Student: The target is an SCP2 domain-containing protein from Gammaproteobacteria: MSVEKIFEKLEQSFNAEAAQGLDLVFQFNIEDDKTYHLVINDGTCKLHEGAHDDPSVTLIMNSETLEEVVSGETDGMQAFMAGQLRAEGDMMLATKLGDLFKMG

The starting antibody Fv has heavy (HC) and light (LC) chains, each numbered sequentially: VH: EVQLQESGPSLVKPSQTLSLTCSVTGDLKNNKTWSWIRKFPGNKLEYMGYILKGGYTDYHPSLKSRISITRDTSKNQHYLQLSSVTTEDTATYYCANLSQFYWGEGTLVTVSA VL: DIVLTQSPATLSVTPGDSVSLSCRASQSVGVFLHWYQQKSHESPRLLIKYAAFLESGIPSRFSGSGSGTDFTLSINSVETEDFGMYFCQQLLFDPITFGGGTKLEIK

This is the structural model for those sequences.
Amino acid sequence: MSVEKIFEKLEQSFNAEAAQGLDLVFQFNIEDDKTYHLVINDGTCKLHEGAHDDPSVTLIMNSETLEEVVSGETDGMQAFMAGQLRAEGDMMLATKLGDLFKMG
Amino acid sequence: EVQLQESGPSLVKPSQTLSLTCSVTGDLKNNKTWSWIRKFPGNKLEYMGYILKGGYTDYHPSLKSRISITRDTSKNQHYLQLSSVTTEDTATYYCANLSQFYWGEGTLVTVSA
Amino acid sequence: DIVLTQSPATLSVTPGDSVSLSCRASQSVGVFLHWYQQKSHESPRLLIKYAAFLESGIPSRFSGSGSGTDFTLSINSVETEDFGMYFCQQLLFDPITFGGGTKLEIK
């Protein structure tokens, strides 16, 4: 599955109610592909290609890990503990991804 | 470096509203999340809630009916209001950024008749 | 709420002793657990982040281990400046919670 299709699946899992009032940017550095960022703005979610100037959180992983986490085949916490997924920035906000997106 | 300083009255009467200010100075670029924590007599810490740069708030469920966290970005200040206080609200109150590990010095607030 | 249970509540030691402090979570918090020291009249000071990573400026006699539900803070050769309160804090689940603390005191 292409990285772009994986992000389409992620966007389709977005919980707009959980995102009410939020203004967040999640950056994804996909090690074997490109950098992407998701802009969460008051109940909406939009993917952009490229790095953002001021992301709330940067997540670093390869495309295989991204697919496994978005599909629910691998738990995001387990990927983080195994070193397959790394995170930088505001970790309180990083842990909110599970509320904003229903993986699986 | 970031510095946080709590200020406000040290004595509040029961049933009144406790109001505190957190003043933030220094490099604010990576400071997006601002929390309030309190320490009770007996050294128990309780997370109270946070406010994000955009104004979003999240509160501890046990305080949700009584707490308000607000901010004034022009002054780099964050505010805690806790209504209907009792003597059980006597504590040292801290503002903090728990993601970047910055803590204020703390301010003791005593609730007494 | 995630309950963090710290043991022992009080630990009395002589300077030079090596000690371990326990923090147990009521469910897995992965590695999202931090250790703080708090001396009298001071704010909490971060020692260990993400279970095992020593904060810059903290003496190497401090170390952390564990993941999931069982975590340990170790102090090799306790020094007089190490006496005070130690708290664990989890960051994975809302609300954020703290352990009840361990008091490290001179014997």

All structures and binding outcomes here are predicted, and none is measured.

HC S99, in CDR-H3, rests against target D90 and hydrogen-bonds to it and to target M92's backbone. Does S99→G undermine that start?

Tutor: No, predicted binding improves, making this variant the running best. G99 forms a backbone-to-backbone hydrogen bond with target M91, while HC N30 gains contact with target D54, and HC Q100 with target G89 and D90. Removing the side chain probably lets the loop settle more comfortably.

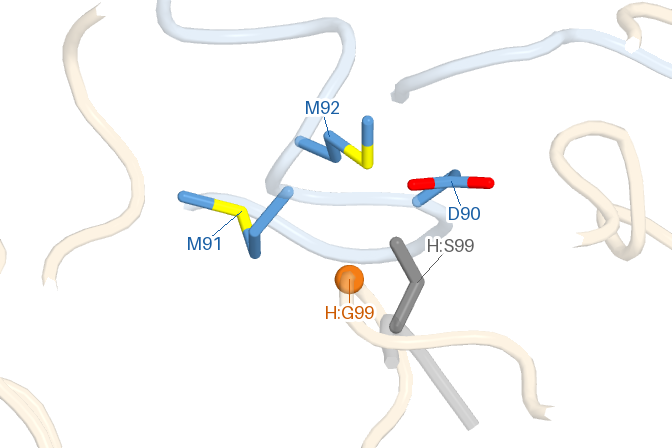
HC S99→G beside target D90, M91 and M92, with the old side chain gray, the new residue orange and the target blue. Only one of the repeated predictions is pictured each time, with dashes for its possible hydrogen bonds; the text goes by what most predictions agree on, which may be fewer bonds.

Student: HC T33, in CDR-H1, hydrogen-bonds to target D90 through backbone and side chain, and touches target M92. Give me a call on T33→S: keep, cut, or indifferent?

Tutor: Keep; modelled binding improves. Serine makes the same contacts, so they don't explain the gain. Perhaps shedding the methyl group eases a tight fit.

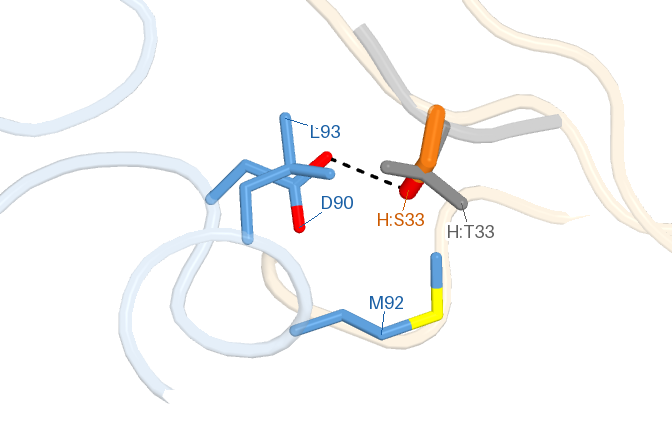
HC T33→S with target D90, M92 and L93.

Student: HC N31 hydrogen-bonds with target D54 and lies against it and target S56. Should I expect N31→I to boost binding?

Tutor: Yes, a boost is predicted, and it carries forward. I31 only grazes target D90, but HC K32 gains a salt bridge to target D54 and contact with target S56. Although some other contacts go, the benefit may come from repositioning the loop.

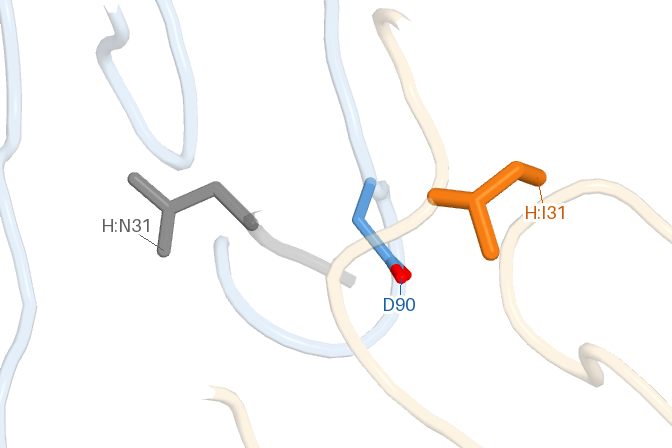
HC N31→I near target D90, with the old binder overlaid on the new pose.

Student: In CDR-H2, HC K53 forms a salt bridge with target D54, and HC G54 brushes target D23. Do K53→L and G54→E together undermine the running best?

Tutor: Yes, computed binding worsens, so both are dropped. L53 has no stable contact, and E54 puts negative charge beside target D23. Either mutation could suit this acidic patch poorly, but their effects aren't separated.

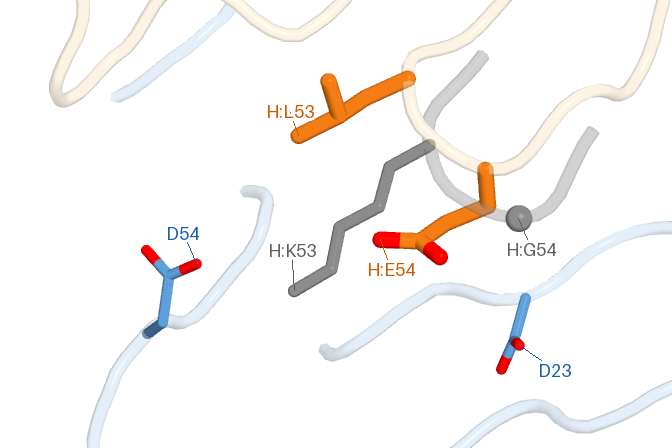
HC K53→L and G54→E with target D23 and D54.

Student: HC Q100 touches target D90 and hydrogen-bonds to target M91's backbone, while LC A52, in CDR-L2, has no lasting contact. What's your call on HC Q100→N with LC A52→M?

Tutor: Keep both; predicted binding improves. The shorter N100 hydrogen-bonds to target G89's backbone, and M52 reaches target M81. LC I96 also meets target M92, though HC K53 loses its salt bridge. A better-placed amide, extra hydrophobic packing, or both could be responsible.

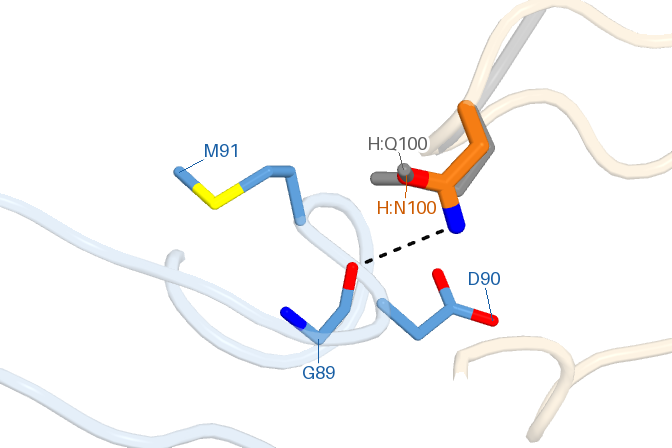
HC Q100→N with target G89, D90 and M91.

Student: HC K29 only skims target D54. Should I expect a boost from K29→R?

Tutor: No, expect essentially no change, so K29 stays. Arginine also scarcely reaches D54, suggesting that either positive side chain is peripheral here.

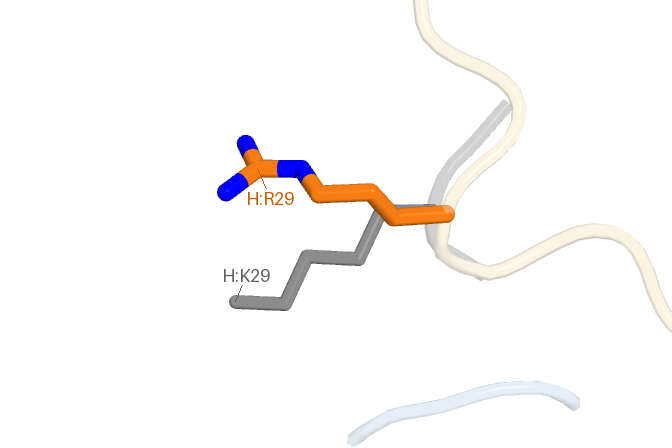
HC K29→R, with no target residue near enough to draw.

Student: HC G99 now lightly touches target D90, M91 and M92. Does the reversal, G99→S, undermine the running best?

Tutor: Yes, predicted binding falls sharply, and G99 stays. Serine recovers its hydrogen bonds to target D90 and M92, but HC S33 loses its packing against M92. Room for the loops seems to matter more here than those bonds.

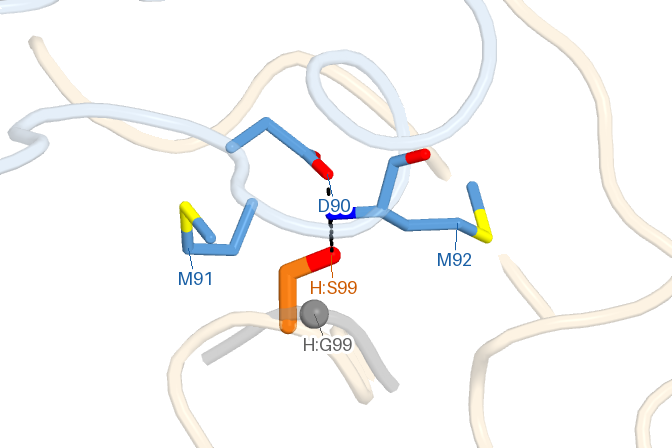
HC G99→S with target D90, M91 and M92.

Student: HC S33 has two hydrogen bonds to target D90 and sits against target M92. Keep, cut, or indifferent on S33→L?

Tutor: Cut; modelled binding is much worse. Leucine contacts target M92 and L93 and retains the backbone bond, but has no hydroxyl for D90. Since serine also beats threonine, this position apparently favors both a hydroxyl and little bulk.

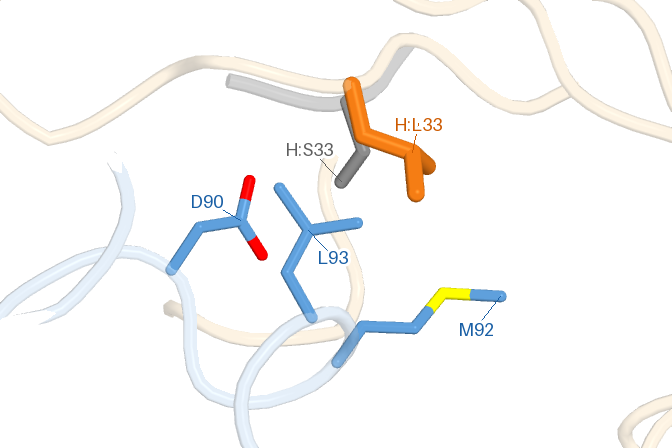
HC S33→L with target D90, M92 and L93.

Student: HC G99 grazes target D90 through M92, and LC M52 leans on target M81. Should HC G99→S combined with LC M52→S boost binding?

Tutor: No, expect a large decline; neither is kept. S99 regains its bonds, but HC N97 and N100 lose theirs to target D90 and G89, and HC S33 loses target M92. LC S52 hardly reaches M81. G99→S alone already does badly, so the cost of M52→S is unclear.

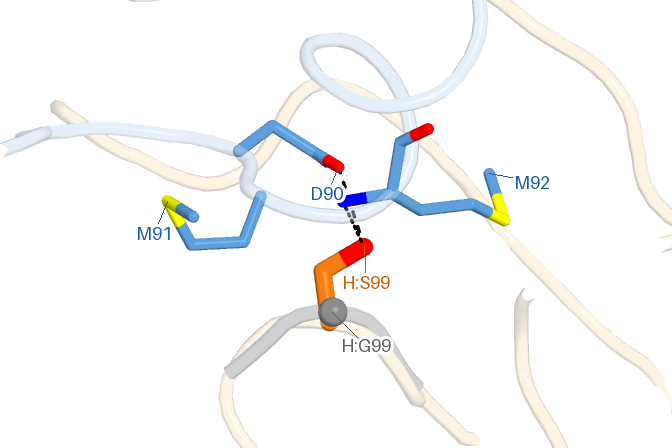
HC G99→S in the paired variant, with target D90, M91 and M92.

Student: LC D94, in CDR-L3, forms a salt bridge with target K96. Does D94→E undermine that?

Tutor: No, it keeps pace in the predictions, and D94 stays. Glutamate preserves the bridge, although HC S33 and LC I96 lose contact with target M92. Charge probably matters more than length here.

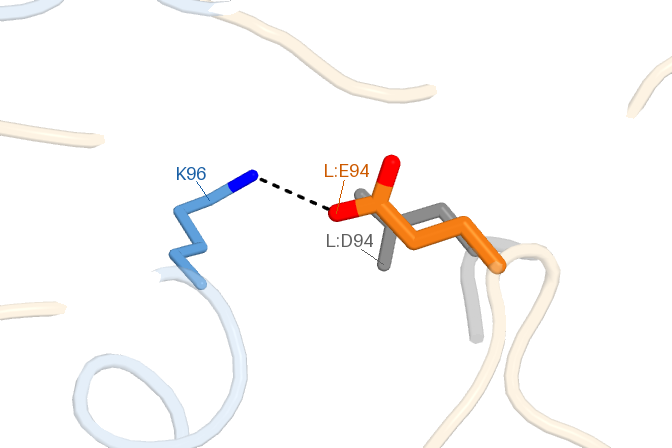
LC D94→E with target K96.

Student: HC N100 hydrogen-bonds to target G89's backbone. Your call on N100→G?

Tutor: Cut; computed binding worsens greatly. Glycine has no persistent contact, and HC K32 and S33 lose their backbone bonds to target D90. New CDR-H2 contacts don't compensate. Asparagine may help hold both CDR-H3 and CDR-H1 against this target loop.

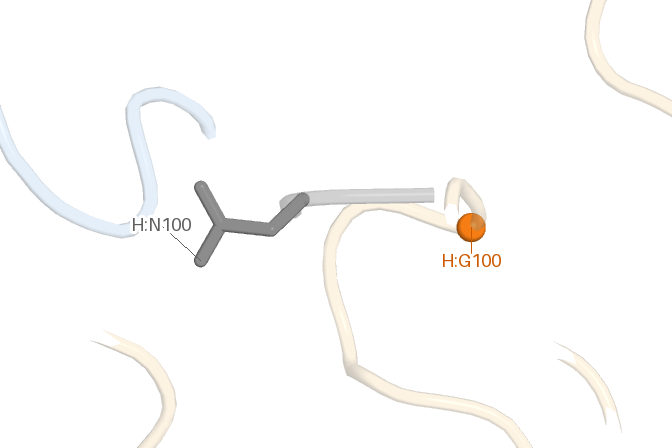
HC N100→G, with the old binder overlaid on the new pose and no target residue near enough to draw.

Student: LC F53 rests on target M81. Should I expect F53→I to boost binding?

Tutor: No, expect about the same, so F53 remains. Isoleucine still covers M81, joined by LC Y50, while LC I96 loses target M92. An aromatic ring seems unnecessary for this hydrophobic contact.

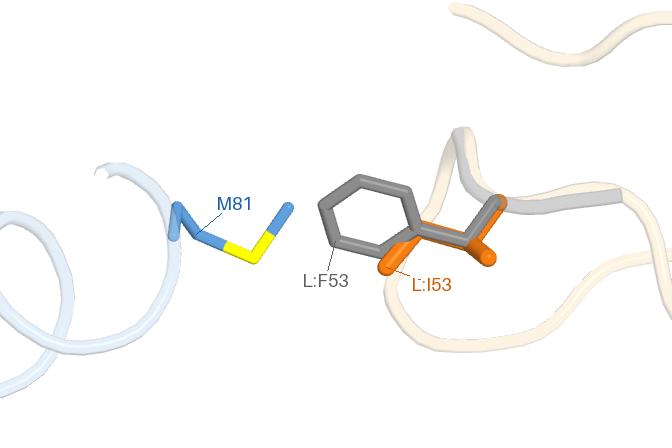
LC F53→I with target M81.

Student: LC V31, in CDR-L1, touches target M77 and M81. Does V31→A undermine the running best?

Tutor: No, predicted binding holds level, though V31 is retained. Alanine reaches both methionines, so a methyl group appears sufficient.

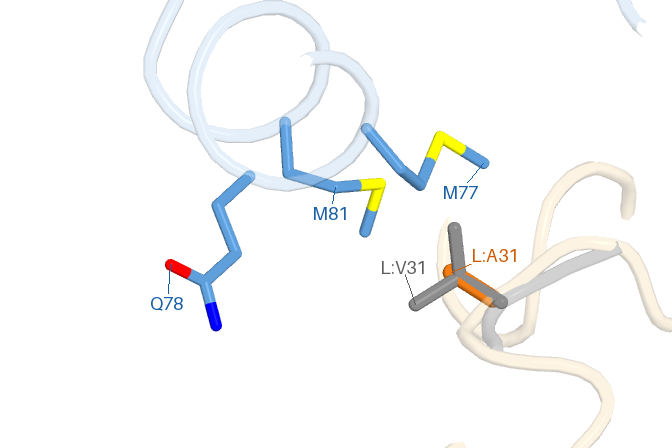
LC V31→A with target M77, Q78 and M81.

Student: Next to that valine and its two methionine contacts, LC F32 lies against target M77 and T95. Keep, cut, or indifferent on LC V31→A plus F32→L?

Tutor: Indifferent; modelled binding is flat, and neither carries forward. Both positions keep their partners, although LC L92 loses target T95 and LC I96 loses target M92. This patch seems to accept smaller nonpolar side chains.

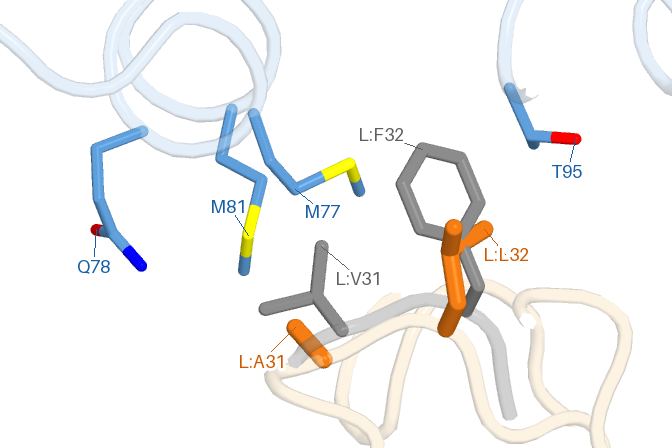
LC V31→A and F32→L with target M77, Q78, M81 and T95.

Student: Should I expect a boost from LC V31→M, lengthening the side chain that meets target M77 and M81?

Tutor: No, expect little difference, so V31 stays. Methionine touches the same pair, while LC I96 loses target M92. The target's flexible methionines may adapt to all three sizes.

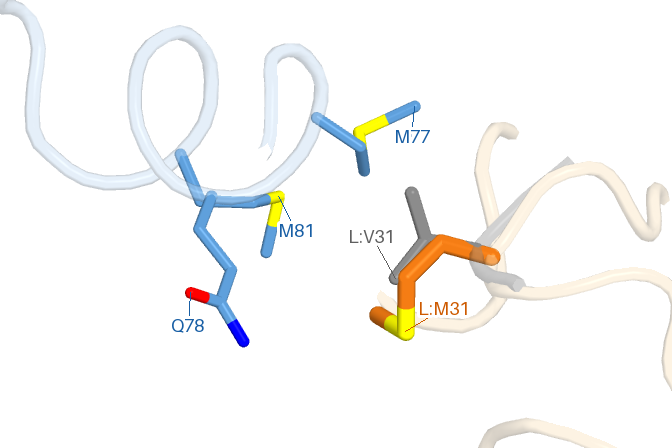
LC V31→M with target M77, Q78 and M81.

Student: Which design is best overall?

Tutor: The one carrying HC N31→I, T33→S, S99→G and Q100→N with LC A52→M. It is predicted to bind far better than the start, with a confidently modelled interface: VH: EVQLQESGPSLVKPSQTLSLTCSVTGDLKNIKSWSWIRKFPGNKLEYMGYILKGGYTDYHPSLKSRISITRDTSKNQHYLQLSSVTTEDTATYYCANLGNFYWGEGTLVTVSA VL: DIVLTQSPATLSVTPGDSVSLSCRASQSVGVFLHWYQQKSHESPRLLIKYAMFLESGIPSRFSGSGSGTDFTLSINSVETEDFGMYFCQQLLFDPITFGGGTKLEIK

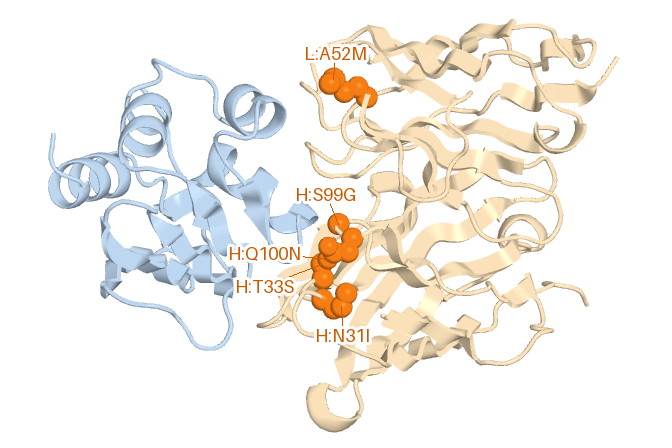
The final complex, with the target pale blue, the binder pale orange and side chains differing from the start as orange spheres.

Student: So what does this target want from a binder?

Tutor: The predictions favor a precise fit around target G89 through M92: glycine at HC 99, a small hydroxyl at HC 33, and asparagines at HC 97 and 100 for hydrogen bonds. They also favor isoleucine at HC 31, probably indirectly, and complementary charges, with HC K32 facing target D54, HC K53 near target D23, and an acid at LC 94 facing target K96.

Nonpolar residues at LC 31, 32, 52 and 53 cover target M77 and M81, with latitude in size at 31, 32 and 53. HC Y50, L52 and Y56 and LC Y50, L91, L92 and I96 add packing, though no mutation tests them.

The predictions argue against serine at HC 99, bulk at HC 33, glycine at HC 100, and making CDR-H2 more negative beside the target's aspartates.